Researcher: The target is the protein component of ribonuclease P from Clostridia: MVMKKTKMLKKNYEFKKVLTKGKCFSGKYIMAFIQKNNSKRLNFLGLAISTKVCKAVGRNRLKRLIRESYLLEESKIPEGYSIVFLWNKREKPENAYFKNIYDDVKKIFSKAELYSEKG

The starting design is a minibinder of 70 residues: SARELTENGAEAYVEFMAERGEVSLEGAMALVIEMLNERGVEVTDELRQFIRDSAEETLREEAEARAARQ

How does it sit on the target?

Modeller: All structures and outcomes here are computed, with each verdict coming from a predicted interface rather than an experiment. Helix 1 supplies most of the contact. Binder L5 and N8 rest on target F33 and M31, binder F16 lies against target N12 and F15, and binder E7, E11, E15 and E19 form salt bridges among target K52, K63 and K89. From helix 2, binder M35 covers target L19, T20 and F33, while binder R39 hydrogen-bonds to the nearby target backbone. Helix 3 pairs its E61 with target K52. Each mutant is compared with the template, meaning the best design so far.

Researcher: What does N8->M/E61->D do?

Modeller: Predicted affinity increases greatly, and this mutant becomes the template. In helix 1, M8 lies on target M31 as the asparagine does, but offers it a nonpolar partner. In helix 3, the shorter D61 still touches target K52 without the salt bridge, which binder E57 takes over. Binder F16 also gains contact with target K10. A better hydrophobic match is plausible, but the replacements come together, so neither can take the credit alone.

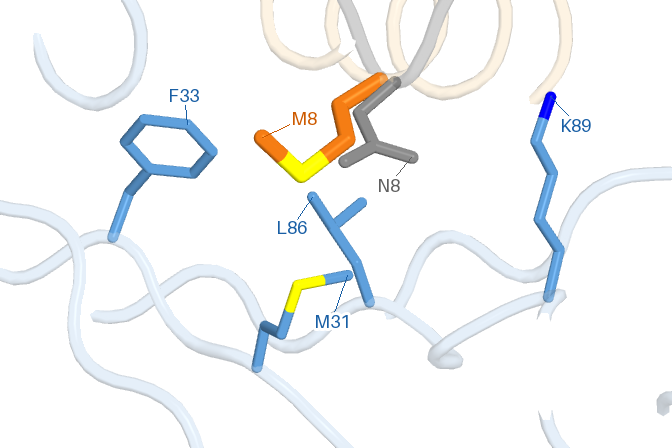
Binder N8->M among target M31, F33, L86 and K89, with the old side chain gray, the new one orange and target residues blue. Throughout, dashed lines are the polar contacts of just the one model drawn; some don't hold up in repeat predictions, and the text doesn't count them.

Researcher: And R39->K/D61->E?

Modeller: There is a large decrease in predicted affinity, so the template stays. Binder R39 hydrogen-bonds to the backbone of target L19, T20 and G22, whereas lysine keeps only the bond to G22. Binder E61 recovers its salt bridge to target K52, but binder E57 loses its own, and binder F16 leaves target K10. This mutant alone cannot show which replacement does the harm.

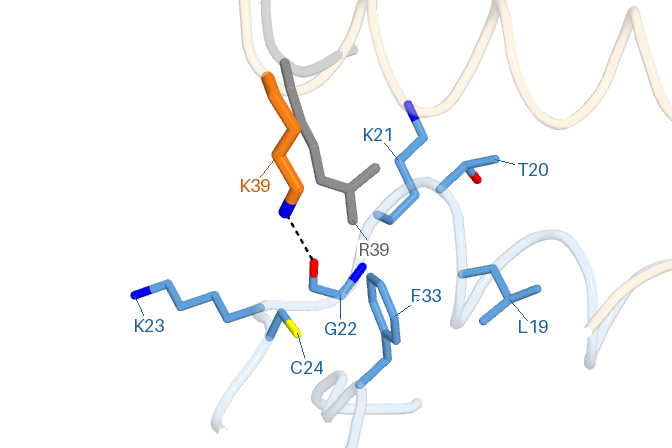
Binder R39->K beside target L19 through C24 and F33.

Researcher: What about E22->N, in the loop after helix 1?

Modeller: Predicted affinity is about the same, and the replacement is not kept. The glutamate hydrogen-bonds to target N12, which the asparagine only grazes. The salt bridge from binder E4 to target R90 also goes, so neither interaction seems to matter much here.

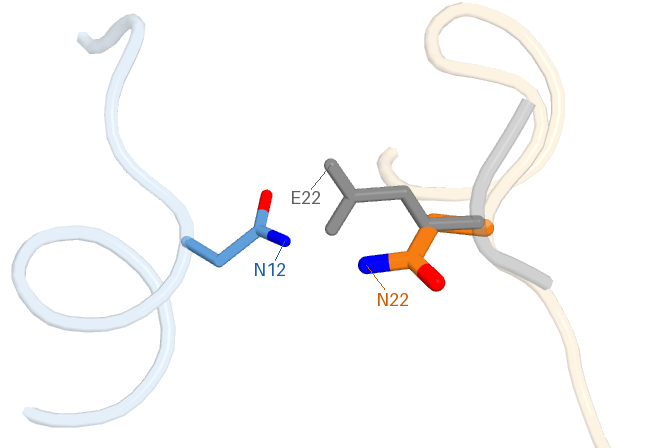
Binder E22->N next to target N12.

Researcher: How does A30->R fare?

Modeller: It leaves predicted affinity essentially unchanged, and the template keeps alanine. Neither side chain makes a lasting contact with the target from this helix 2 position, which probably explains why the extra bulk and charge have so little effect.

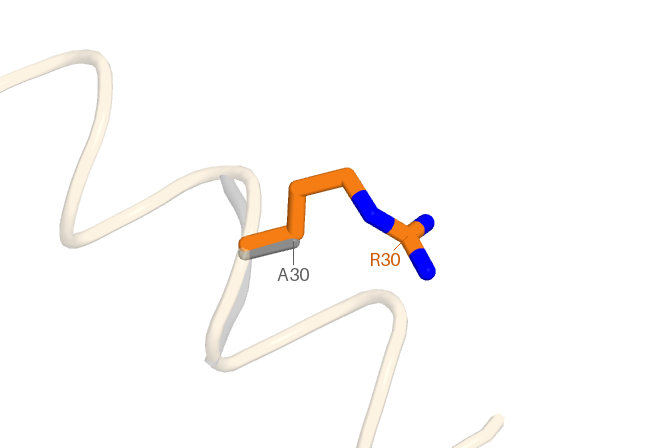
Binder A30->R, with no target residue close enough to draw.

Researcher: What happens with L5->K?

Modeller: Predicted affinity decreases sharply, and the mutant is dropped. Binder L5, early in helix 1, sits against the ring of target F33. With lysine the binder cannot be placed reliably, so there are no new contacts to interpret. The likely problem is a charged group, which prefers water, taking the place of a hydrophobic contact.

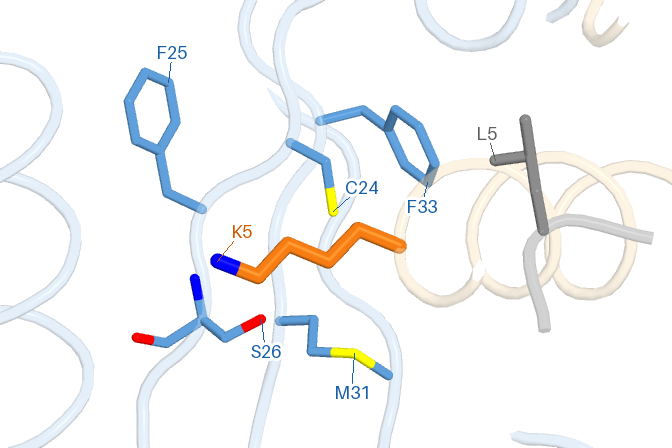
Binder L5->K laid onto the template's pose, near target C24, F25, S26, M31 and F33.

Researcher: And R39->K by itself?

Modeller: Predicted affinity decreases greatly, so the template stands. Again the bonds to the backbone of target L19 and T20 vanish and the one to G22 remains. Arginine's broad guanidinium group can bridge backbone oxygens that lysine's compact amine cannot easily span. Lysine may therefore leave a poorly satisfied charge against a basic target. This replacement is enough to cause a large loss without D61->E.

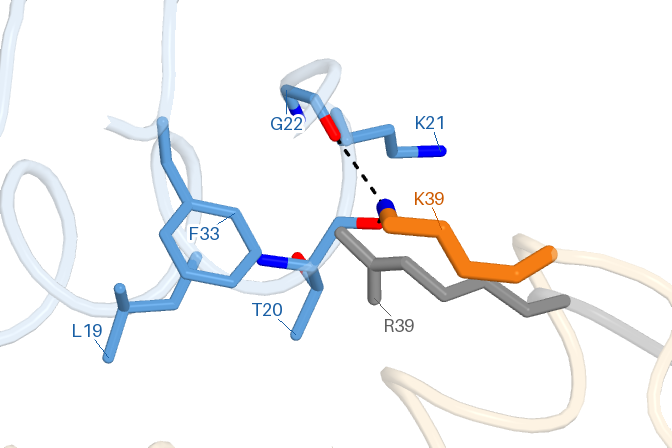
Binder R39->K with target L19, T20, K21, G22 and F33.

Researcher: What does R39->L do at that position?

Modeller: Predicted affinity increases, making this the new template. Leucine gives up the backbone hydrogen bonds and rests against target T20, and the binder shifts its pose. Binder Y13 now hydrogen-bonds to the backbone of target N12 and lies against target N12 and F15. Meanwhile binder E7, E15 and M17 lose contacts with target K89, A48 and K16, respectively. So arginine's bonds are dispensable. An uncharged side chain needs no polar partners, which could explain the contrast with lysine, though the gain may also come from the new pose.

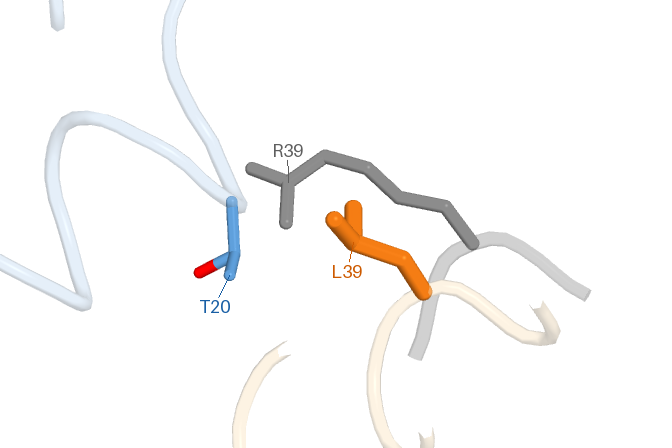
Binder R39->L beside target T20, with the old binder laid onto the new pose.

Researcher: How about R20->Q, at the end of helix 1?

Modeller: Predicted affinity holds steady, and R20 stays. Glutamine still touches target K10 but lacks arginine's hydrogen bond to its backbone. It also removes a positive charge close to that lysine, so the lost bond and the relieved repulsion may cancel.

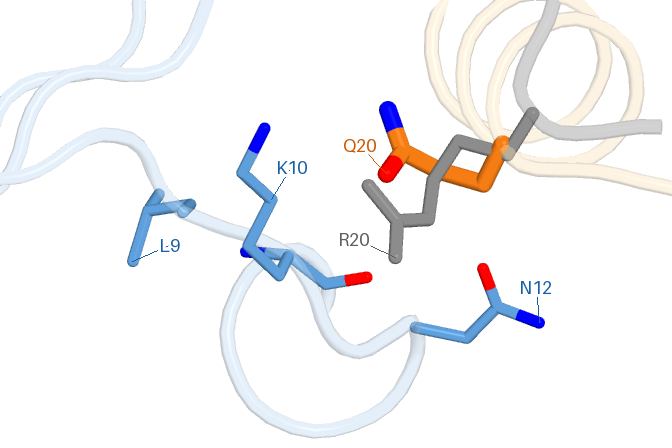
Binder R20->Q near target L9, K10 and N12.

Researcher: What comes of G9->R?

Modeller: Predicted affinity increases, and the replacement joins the template. Glycine, in helix 1, hardly reaches target L19. Arginine hydrogen-bonds to that residue's backbone and lies against target F33, while binder M8 gains contact with target L86. A long side chain seems to fill unused space, offering a nonpolar stem and a hydrogen-bonding tip. Replacing glycine may also steady the helix.

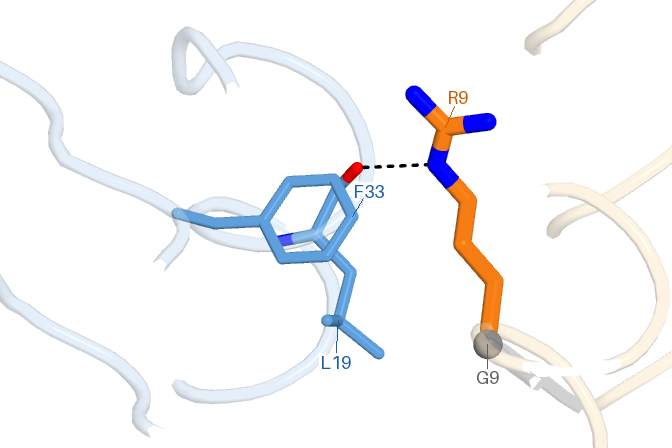
Binder G9->R with target L19 and F33.

Researcher: And E4->Y/F16->L?

Modeller: There is no appreciable change in predicted affinity, and neither is kept. Binder Y4 trades a salt bridge with target R90 for hydrogen bonds to target N88 and the backbone of K89 and R90, also leaning on the latter pair. Binder L16 keeps target F15 but exchanges the target's L9 to N12 stretch for G46, A48 and V84. Elsewhere, contacts come and go, with binder M8 leaving target M31 for K89. Gains and losses may balance, but the two replacements cannot be separated.

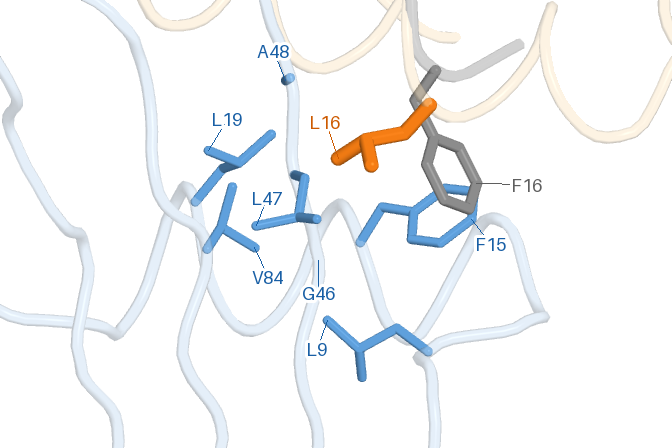
Binder F16->L among target L9, F15, L19, G46, A48 and V84.

Researcher: What does E62->S do in helix 3?

Modeller: Predicted affinity stays level, so E62 remains. Serine loses the salt bridge to target R59 and scarcely meets it. Binder E19 switches from target K63 to R59, which suggests that nearby acidic residues can cover for one another on this basic patch.

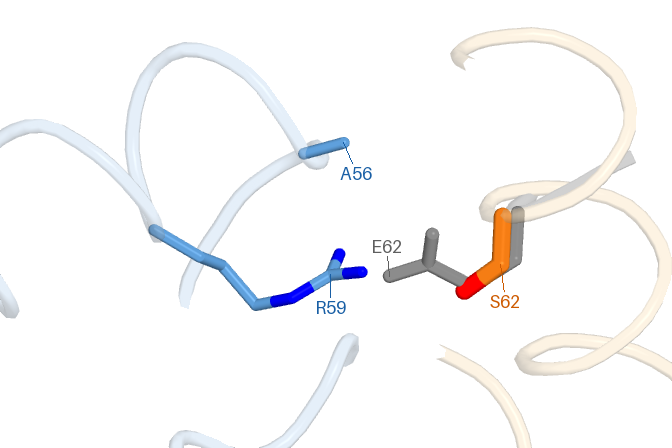
Binder E62->S near target A56 and R59.

Researcher: How does E15->I/F16->Q compare?

Modeller: Predicted affinity decreases, and the pair is not carried forward. Binder I15 touches target A48, I49 and S50, but cannot make glutamate's salt bridges to target R59 and K63 or its hydrogen bond to the I49 backbone. Binder Q16 keeps target F15 and hydrogen-bonds to target N12, yet loses the ring's packing along target L9 to N12. Binder E11 also loses its bridge to target K52. New contacts by binder L5 and A12 apparently do not compensate, and either replacement could be responsible.

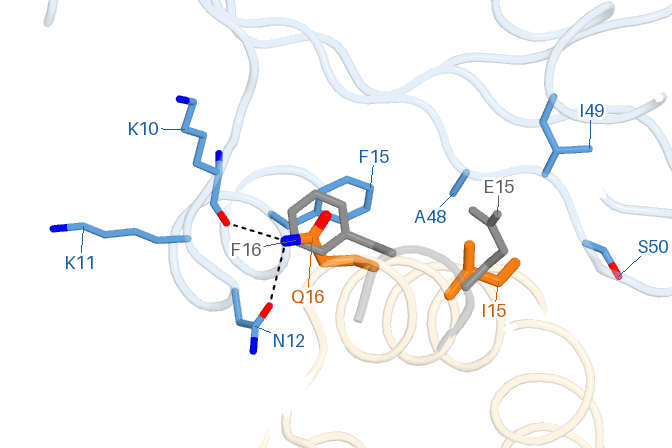
Binder E15->I/F16->Q with target K10, K11, N12, F15, A48, I49 and S50.

Researcher: And E15->Q alone?

Modeller: Predicted affinity is much the same, and the template keeps E15. Glutamine stays against target I49 without the backbone bond or the bridges to target R59 and K63. The charge here thus looks dispensable. That hints that the preceding decrease comes from losing binder F16, from introducing isoleucine, or from their combination.

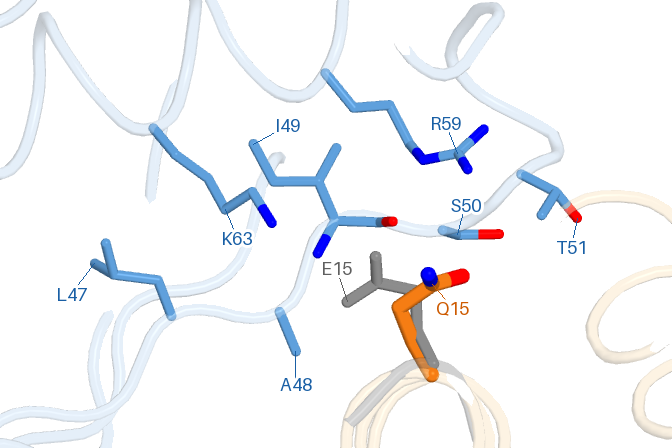
Binder E15->Q beside target L47 through T51, R59 and K63.

Researcher: What about Y13->F?

Modeller: It makes no real difference to predicted affinity, so tyrosine stays. Removing the hydroxyl costs the hydrogen bond to the backbone of target N12, but the ring still lies on target N12 and K16 and adds F15. Ring packing probably matters more here than that bond.

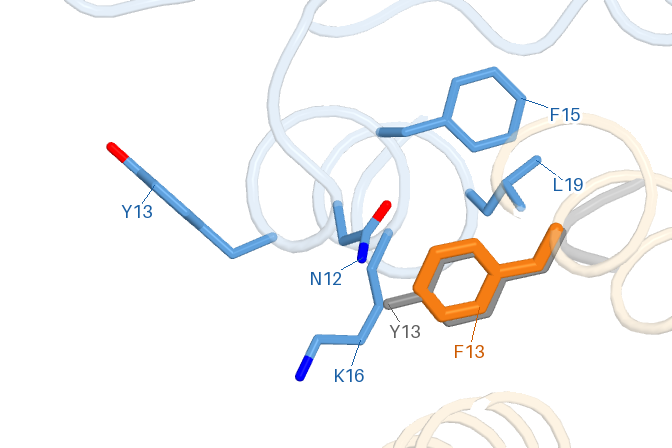
Binder Y13->F among target N12, Y13, F15, K16 and L19.

Researcher: How does R9->K fare?

Modeller: Predicted affinity barely moves, and R9 is retained. Lysine preserves the hydrogen bond to the backbone of target L19 and rests on target L19 and F33, although binder M8 loses target L86. Unlike at binder position 39, lysine reproduces arginine's contacts here, which may be why it is tolerated.

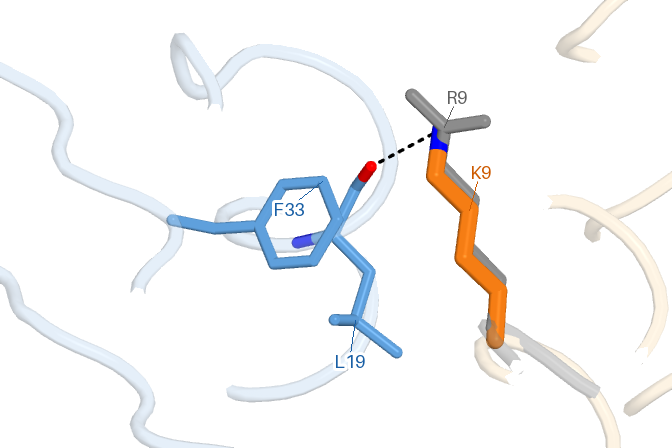
Binder R9->K next to target L19 and F33.

Researcher: And T58->S, in helix 3?

Modeller: Predicted affinity is effectively unchanged, as is the template. Threonine touches and hydrogen-bonds to target T51, while serine, a methyl group smaller, only brushes it. Binder E11 and E15 also lose hydrogen bonds to target S50 and I49. These contacts with the target loop appear to contribute little.

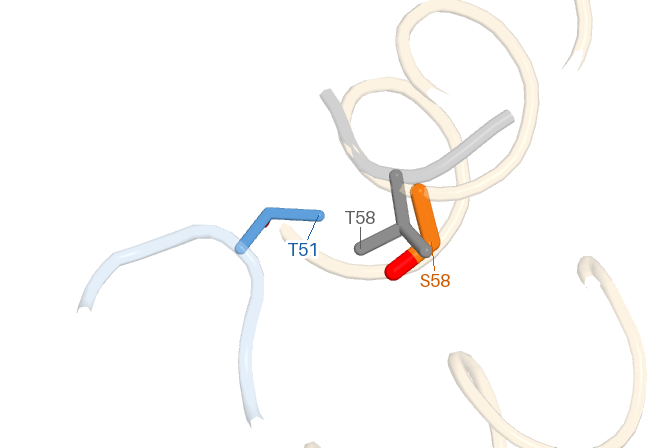
Binder T58->S beside target T51.

Researcher: What does E4->D/R20->K do?

Modeller: Predicted affinity remains similar, and neither replacement is adopted. Both conserve charge, and binder D4 keeps the salt bridge to target R90. Binder R20 only skims target K10 in this template, whereas lysine hydrogen-bonds to that residue's backbone and to target N12. The added bonds bring no evident benefit, perhaps because water competes for them.

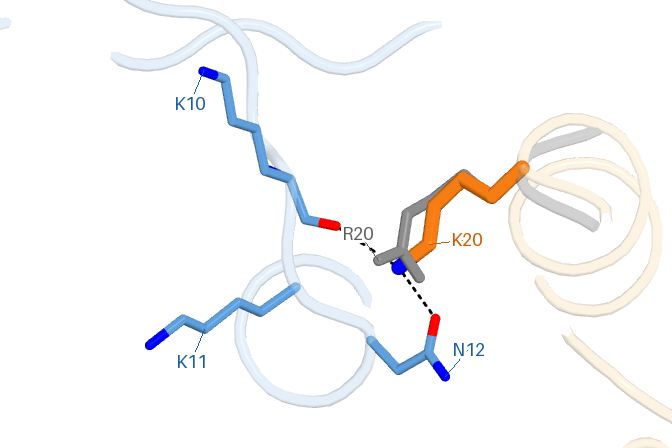
Binder R20->K near target K10, K11 and N12.

Researcher: How about E57->N?

Modeller: No clear change in predicted affinity follows, so E57 stays. In this template the glutamate rests against target T51, and the shorter, neutral asparagine hardly reaches it. Neither that contact nor the charge seems important.

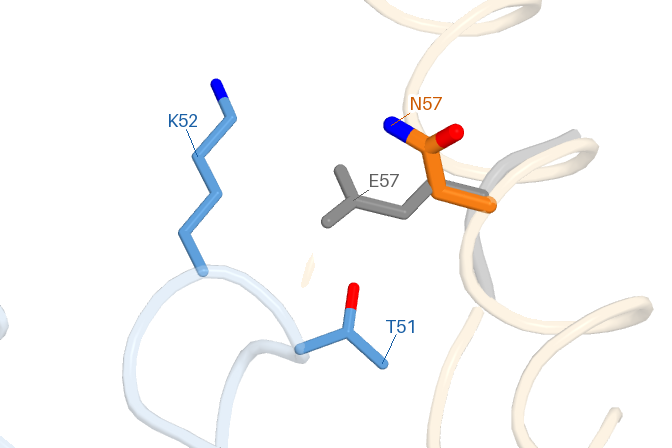
Binder E57->N with target T51 and K52.

Researcher: And R20->Q on the current template?

Modeller: Once more predicted affinity is about the same, and the replacement is left out. Both arginine and glutamine make only glancing contact with target K10, so there appears to be little to lose.

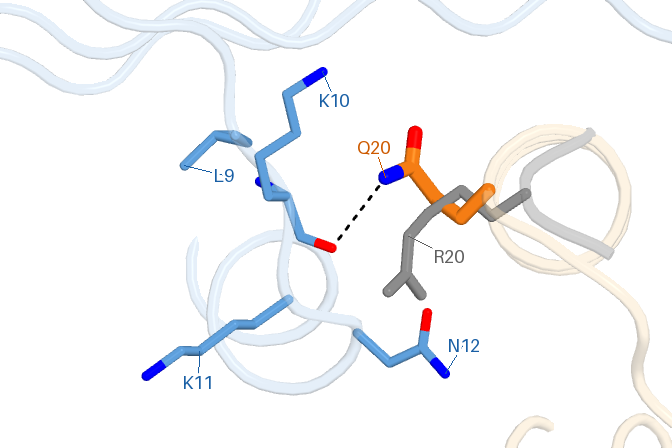
Binder R20->Q beside target L9, K10, K11 and N12.

Researcher: Which design is best overall?

Modeller: The one carrying N8->M/G9->R/R39->L/E61->D: SARELTEMRAEAYVEFMAERGEVSLEGAMALVIEMLNELGVEVTDELRQFIRDSAEETLRDEAEARAARQ

Its predicted affinity is far above that of the starting design, and its interface is modelled with confidence.

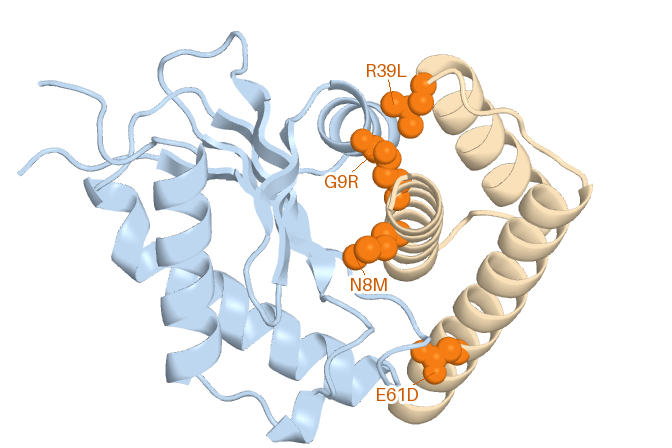
The whole final complex, with the target pale blue, the binder pale orange and side chains that differ from the start as orange spheres.

Researcher: So what does this target want from a binder?

Modeller: The predictions favor nonpolar packing from helices 1 and 2, bordered by acidic residues. In helix 1, that means leucine at position 5 against target F33, and a long hydrogen-bond donor, arginine or lysine, at 9 to reach the backbone of target L19. Binder M8 meets target M31 and L86, though its benefit is seen only together with binder D61. Either tyrosine or phenylalanine serves at binder position 13. Position 16 seems to suit a hydrophobic side chain against target F15, although that evidence comes from paired replacements. In helix 2, leucine at 39, against target T20, is favored over arginine.

Binder E11, E15, E19, D61 and E62 complement the target's lysines and arginines, but the charge at 15 or 62 can be removed singly at little predicted cost. Binder positions 4, 20, 22, 30, 57 and 58 also tolerate the replacements tried. The predictions argue against lysine at binder position 5 or 39, leaving glycine at 9, and combining isoleucine at 15 with glutamine at 16.